Q: A tryptophan sits among the hydrophobic loop residues of this site, on a DUF2141 domain-containing protein from Sphingomonas. How does a 64-residue minibinder meet it?

Target: MAGERDAAAPAAQGLMRRVGLLLAALLAVAAAPPPSGPEPGTDEGRCRPGDNSPTIEVSVEGLKDRTGVLRLELYSSDPKDFLAGDKDLLAAGKTFRRVVEAPLASGPVKLCLRAPAPGTYALALIHDRDNKRSFSIWHDGVGFAGNPPVTHGKPPPDKARITIGNGQTQTVIIMNYMRGLFTFGPVGGK

Starting binder: MTYREIFREAFKEYAEIAGLPEKFDELFDSFLSKIENWFGGNPDDFMEEALEYKELVKEAKAAQ

This is the structural model for those sequences.
Amino acid sequence: MAGERDAAAPAAQGLMRRVGLLLAALLAVAAAPPPSGPEPGTDEGRCRPGDNSPTIEVSVEGLKDRTGVLRLELYSSDPKDFLAGDKDLLAAGKTFRRVVEAPLASGPVKLCLRAPAPGTYALALIHDRDNKRSFSIWHDGVGFAGNPPVTHGKPPPDKARITIGNGQTQTVIIMNYMRGLFTFGPVGGK
Amino acid sequence: MTYREIFREAFKEYAEIAGLPEKFDELFDSFLSKIENWFGGNPDDFMEEALEYKELVKEAKAAQ
């Protein structure tokens, strides 16, 4: 936990917790089994040759290192859906898709995500540096479509949007990390 | 102690070793607001984050 940024994070967040990027089992002090199986949204998010669905190619810049995995997450443009619990969104029939890939050891890093239709979406990219299926502001990285400033916290939903048409839309996401124990932003920034 | 008090004490120690003495109250308010904005909602989650931050600052101080 922080690992366990799970779907039980209700509205108001007063029951669950967790913060922003989802979270975990809660009051049940009985240990839940470790997560297994495919992560939610990955079957829908997988780009495939010959598929005519719209896709998003993300070039990832500013990685602090190449450990763990990258989790690219697509949300609707509805502000209430932005960074909401993946299982809650899917159970409600709302848009959520994910791509999970380890970054290449060297060279350019690119991810492809298959979108359900042309339109406007919110897009976030998590660098889960120890593959724990949660986000730690102290250890992990995050970036958003449009590369909004993150100096004041997570961006408002309308600053993390991408508009896509048919075919492939290409974009660049610049990752942000905690530097020292005070400054959250791109590697090499001040 | 509240999570805010834990964060404040740890941030004070970090500011001393990182050389951030000016505008302490403004810097701390900005720091805490950023953390709260990232995590939102549940005060219990802020307590866990505050305790983790305290440990990280302790490690940074020991590494000097």
């Amino acid at each position: 936990m922080a690992g366990e940024r799970d779907a039980a994070a209700p509205a108001a967040q007063g029951l669950m917790r967790r913060v922003g990027l989802l979270l975990a089992a809660l009051l049940a002090v009985a240990a839940a089994p470790p997560p297994s199986g495919p992560e939610p949204g990955t079957d829908e998010g997988r780009c495939r040759p010959g598929d005519n669905s719209p896709t998003i190619e993300v070039s990832v810049e500013g990685l602090k290192d190449r450990t763990g995995v990258l989790r690219l997450e697509l949300y609707s443009s509805d502000p209430k859906d932005f960074l909401a619990g993946d299982k809650d969104l899917l159970a409600a029939g709302k848009t959520f898709r994910r791509v999970v890939e380890a970054p290449l050891a060297s060279g350019p890093v690119k991810l492809c995500l298959r979108a359900p239709a042309p339109g406007t979406y919110a897009l976030a990219l998590i660098h889960d540096r120890d593959n724990k299926r949660s986000f730690s502001i102290w250890h992990d990285g995050v970036g958003f479509a449009g590369n909004p400033p993150v100096t004041h916290g997570k961006p408002p939903p309308d600053k993390a949007r991408i508009t896509i048409g048919n075919g492939q839309t290409q974009t660049v996401i610049i990752m942000n990390y905690m530097r020292g124990l005070f400054t959250f932003g791109p590697v090499g920034g001040k | 102690m509240t999570y805010r008090e834990i964060f404040r004490e740890a941030f004070k120690e970090y500011a001393e070793i990182a050389g951030l003495p000016e505008k302490f109250d403004e810097l701390f308010d900005s720091f805490l607001s950023k953390i709260e904005n990232w995590f939102g909602g549940n005060p219990d989650d802020f307590m866990e984050e505050a305790l983790e931050y305290k440990e990280l600052v302790k490690e940074a101080k020991a590494a000097q």

A: All three binder helices touch that tryptophan, W138. The binder also meets target I137, the loop around H152, and L181 and F182. Every structure and change in binding described here is predicted, not measured.

Q: What does F31Y/N37W/E49I do to the binder?

A: The modelled interface deteriorates sharply. In helix 2, F31 lies against target W138 and F182, and N37 hydrogen-bonds to the target H152 backbone. In helix 3, E49 hydrogen-bonds to W138. The variant cannot be placed reliably, and no single swap can be blamed.

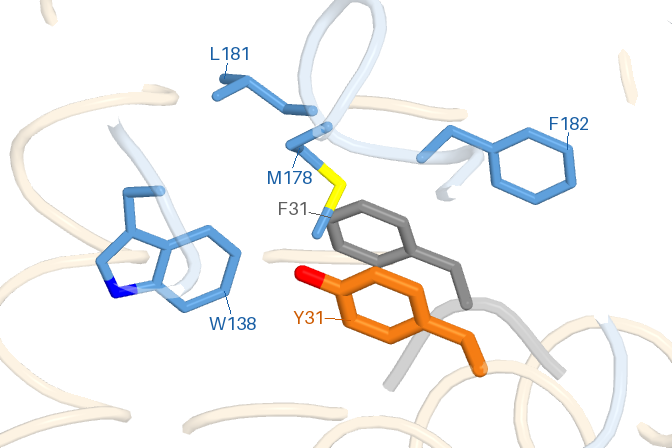
F31Y near target W138, L181 and F182, with the old side chain gray, the new one orange and target residues blue. Throughout, dashed lines are the polar contacts of just the one model drawn; only those that persist from model to model count as bonds in the text.

Q: And N42W, in the loop after helix 2?

A: Predicted affinity is lower. The binder shifts, but neither side chain holds a contact with the target, so the contacts leave this unexplained.

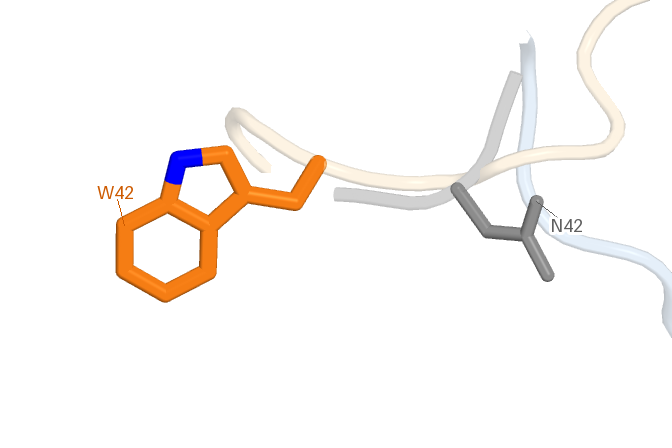
N42W, with the old binder laid onto the new pose and no target residue close enough to draw.

Q: How does F39Q/G41H/Y53W fare?

A: It is strongly disfavored by the calculation, and its placement is uncertain. Binder F39 ordinarily touches target I137, while Y53 rests on target W138 and L181 and hydrogen-bonds to the L181 backbone. Loop residue G41 has no steady partner. Losing the phenyl ring, the hydroxyl or glycine's flexibility could each contribute.

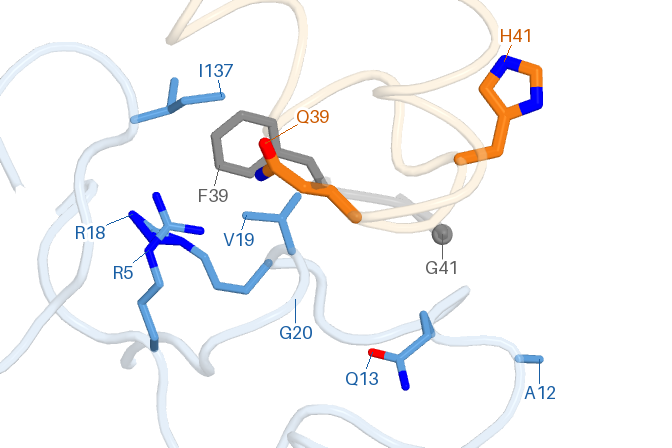
F39Q and G41H laid onto the earlier pose, with target residues including R5, R18 and I137.

Q: What about W38L/G41Q/E49Y?

A: It is less likely to bind, by the model. Binder W38, in helix 2, nestles among target F135, I137, V142, F144, G153, K154 and F184. Leucine may underfill that pocket, though two accompanying swaps and an unresolved pose leave the cause open.

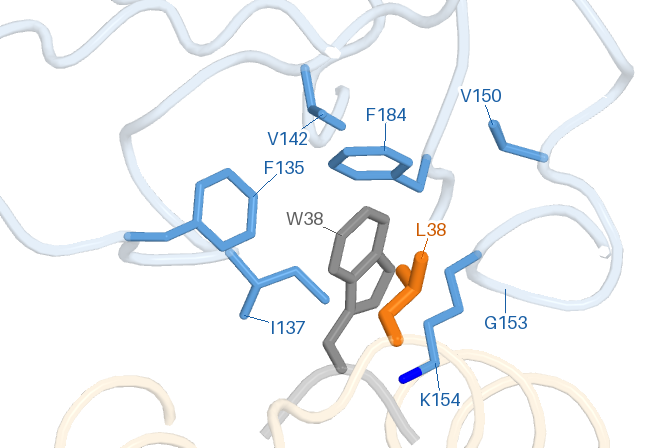
W38L among target F135, I137, V142, K154 and F184.

Q: Suppose the swaps are Y14I/D45E/V57I?

A: They are predicted to be deleterious, with no dependable pose. Y14, in helix 1, lies along target G180, L181 and F182 and makes a hydrogen bond to the L181 backbone that an isoleucine side chain cannot. In helix 3, V57 touches L181 and D45 has no lasting contact. Their effects cannot be separated.

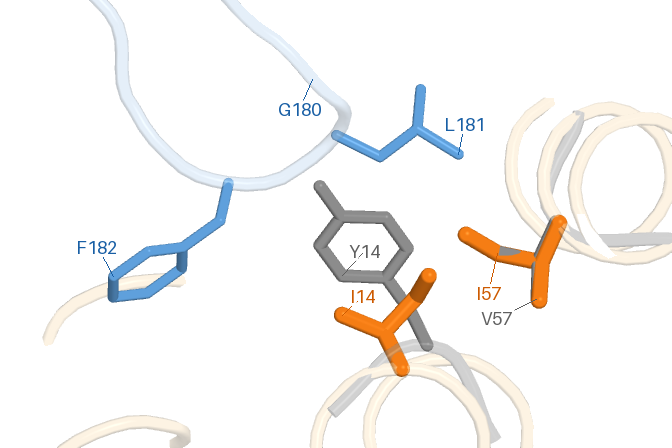
Y14I and V57I laid onto the earlier pose, beside target G180, L181 and F182.

Q: What comes of A60I, late in helix 3?

A: The modelled interface deteriorates. Alanine only grazes target L181, whereas isoleucine presses against it. The binder moves, its E52 gaining a hydrogen bond to target S136 and its L56 meeting target H139. These gains do not explain the decline: added contacts need not make a better design.

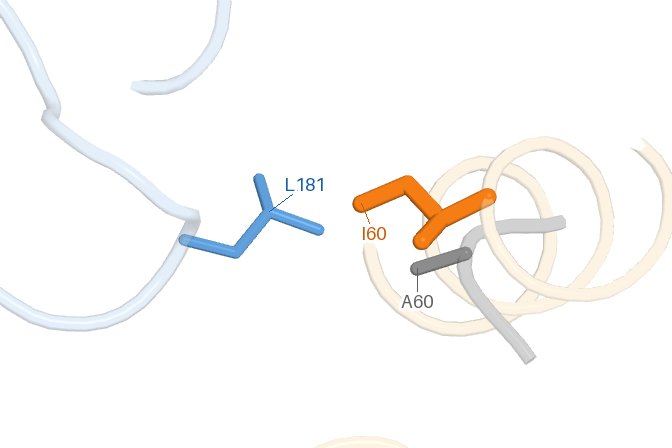
A60I beside target L181.

Q: And W38N by itself?

A: Predicted affinity is lower, and the binder finds no clear placement. Small, polar asparagine probably cannot replace the broad indole ring in a largely hydrophobic pocket.

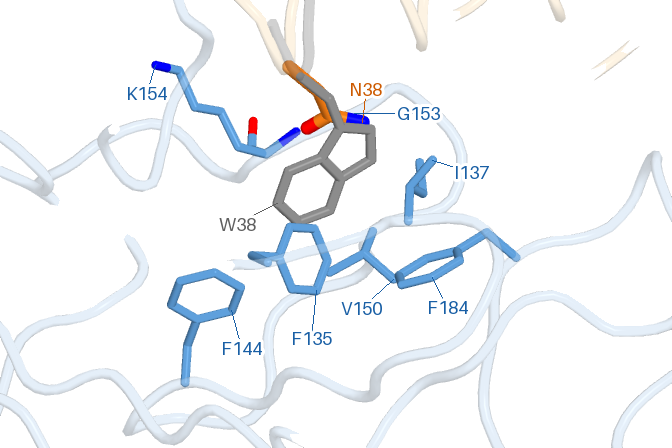
W38N laid onto the earlier pose, among target F135, I137, F144 and F184.

Q: How about W38Q?

A: That variant is far less likely to bind, by the model, and also lacks a reliable pose. A longer amide is no substitute either, suggesting that the pocket needs nonpolar bulk. The starting design remains the running best.

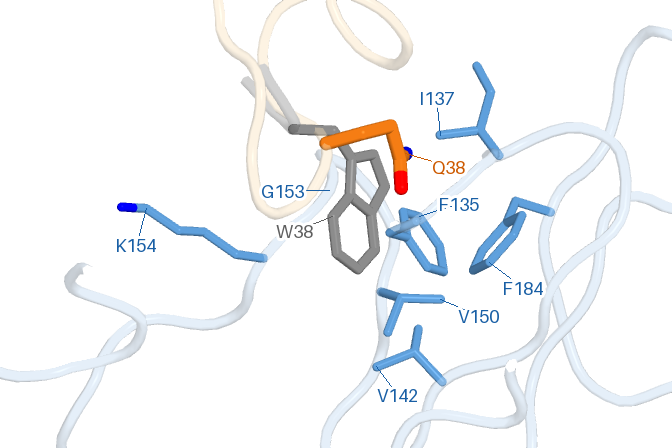
W38Q among target F135, I137, V142 and F184.

Q: What happens with G40D, in the binder's loop?

A: The modelled interface improves, making this the running best. Glycine has no stable contact, but aspartate forms a salt bridge with target K154 as the pose adjusts. Pairing charges at the rim of the pocket plausibly supplies the gain.

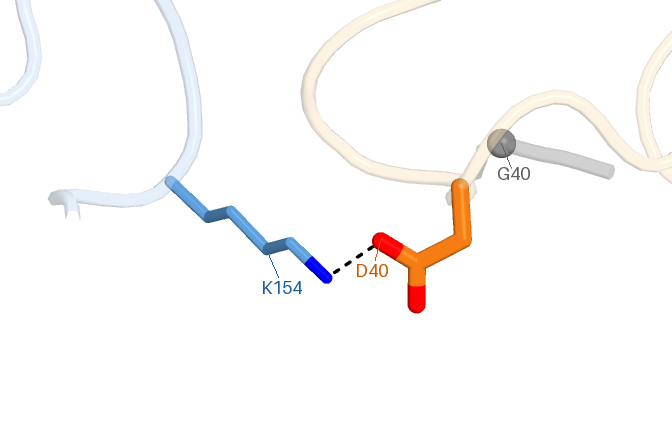
G40D beside target K154.

Q: On that background, what does Y14I/W38Y/E52I do?

A: Predicted affinity is much lower, with no trustworthy pose. The swaps remove the groups through which binder Y14 and E52 hydrogen-bond to the target's L181 backbone and H139, respectively, and shrink the ring at 38. Earlier rounds make W38Y a suspect, but this one does not isolate it.

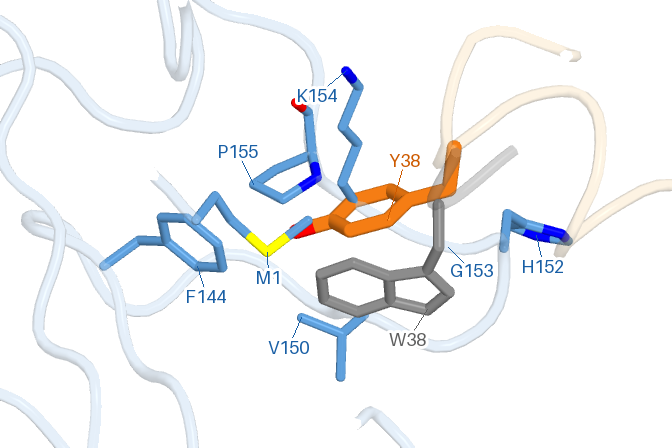
W38Y laid onto the earlier pose, near target F144, V150, H152 and K154.

Q: And Y14A alone?

A: It is favored by the calculation and carried forward. Tyrosine here touches target L181 and hydrogen-bonds to its backbone; alanine gives up the bond but contacts both L181 and F182. The binder resettles, bringing its A60 against L181 and losing the bond from E52 to target H139. A smaller side chain may let the helices sit more snugly on this hydrophobic patch.

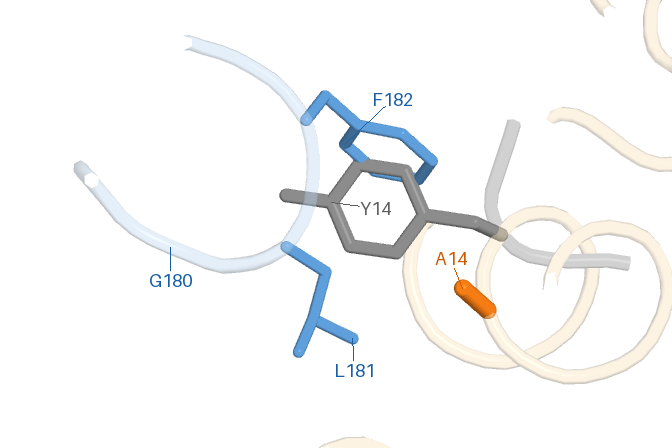
Y14A beside target G180, L181 and F182.

Q: Where does K34F/E49Q/A63K lead?

A: Predicted affinity is higher, giving a new running best. In helix 2, K34 touches only target H152, while phenylalanine also reaches I137, G153 and F184. Binder Q49 keeps a hydrogen bond to target W138, but loses glutamate's backbone bond to that residue and its salt bridge with target R18. Position 63 stays out of the interface. Binder I17 and L27 now meet target L181 and F182, respectively. The wider packing at 34 could explain the gain, though this round alone cannot show that.

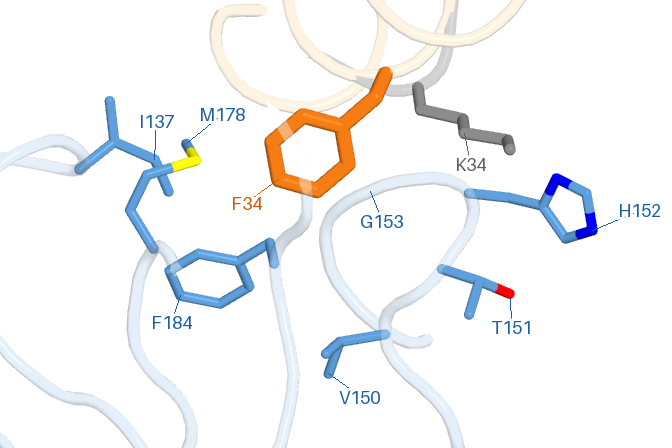
K34F near target I137, H152, G153 and F184.

Q: What if F34K puts the lysine back?

A: The reversal is predicted to be strongly deleterious. Position 34 retreats to target H152 alone, and binder I17 and L27 lose their new contacts. Binder W38 trades target F135 for F144 and V150. Phenylalanine therefore matters in this background, probably by covering nonpolar surface that lysine leaves open.

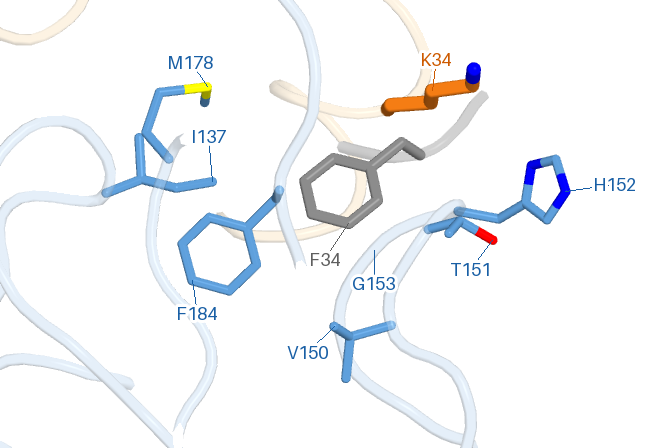
F34K near target I137, H152, G153 and F184.

Q: And the combination A15L/F34K/F46L?

A: It is predicted to be beneficial and becomes the running best. K34 again touches only target H152. In helix 1, L15 sits against target F182, which alanine merely brushes, while neither residue at 46 has a steady target contact. In the shifted pose, binder I35 meets target I137, W38 meets F144, and N37 hydrogen-bonds to the K154 backbone. Binder I17 leaves L181, and L27 and F31 leave F182.

Since F34K alone is disfavored, A15L and F46L between them more than offset it. L15 offers the direct explanation, but L46 could alter how the helices fit together.

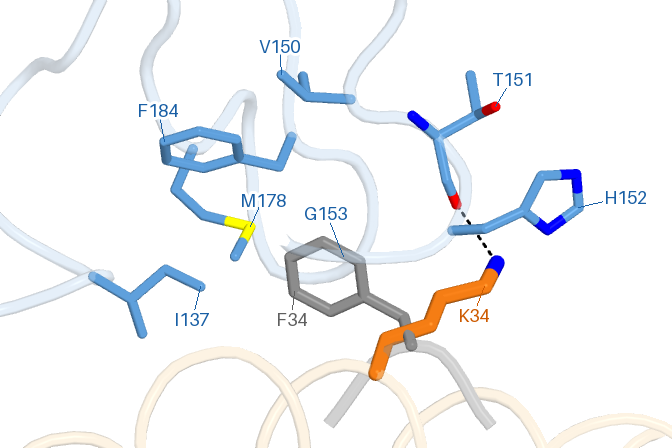
F34K with target I137, T151, H152 and F184.

Q: What does D44L do, at the start of helix 3?

A: It is predicted to be neutral, so the running best stands. Aspartate only skims target R18 and leucine finds no regular partner, so little seems to be at stake.

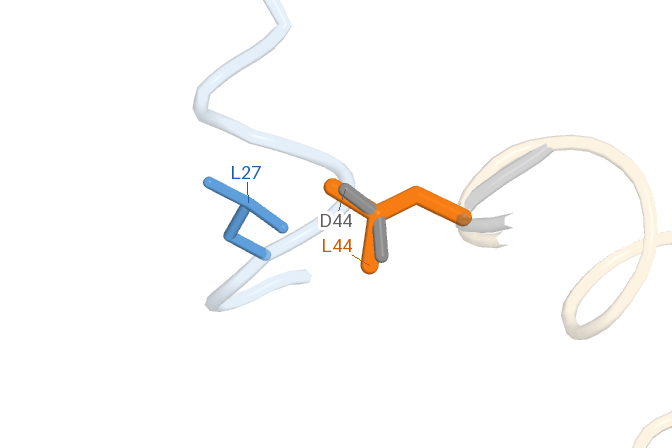
D44L with target L27, the old binder laid onto the new pose.

Q: Which design comes out best overall?

A: The one carrying Y14A/A15L/G40D/F46L/E49Q/A63K. Its predicted affinity is far higher than the starting design's, and its interface is modelled with confidence.

Its sequence: MTYREIFREAFKEALEIAGLPEKFDELFDSFLSKIENWFDGNPDDLMEQALEYKELVKEAKAKQ

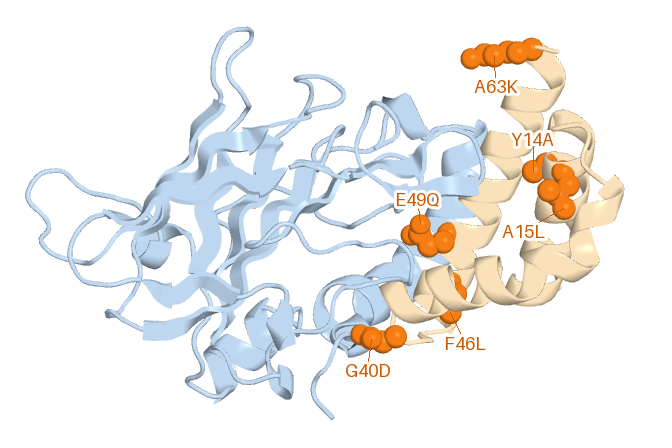
The whole final complex, with the target pale blue, the binder pale orange and side chains that differ from the start as orange spheres.

Q: So what does this target want from a binder?

A: The predictions favor tryptophan at binder position 38, in the pocket lined by target I137, V142, F144 and F184, and aspartate at 40 to pair with target K154. Around target W138, the best design keeps hydrophobic F7, F31, I35, Y53 and L56, with Q49 supplying hydrogen bonds.

Against target L181 and F182, the calculation favors a close nonpolar fit: small alanine at 14, supported by F11, V57 and L15, the last tested only alongside F46L and F34K. Phenylalanine at 34 is preferred in the direct comparison, although lysine serves with L15 and L46 present.

The predictions argue against polar amides at 38, isoleucine at 60 and tryptophan at 42. They also disfavor the combinations that disturb F31, F39 or Y53, without establishing which swap is responsible.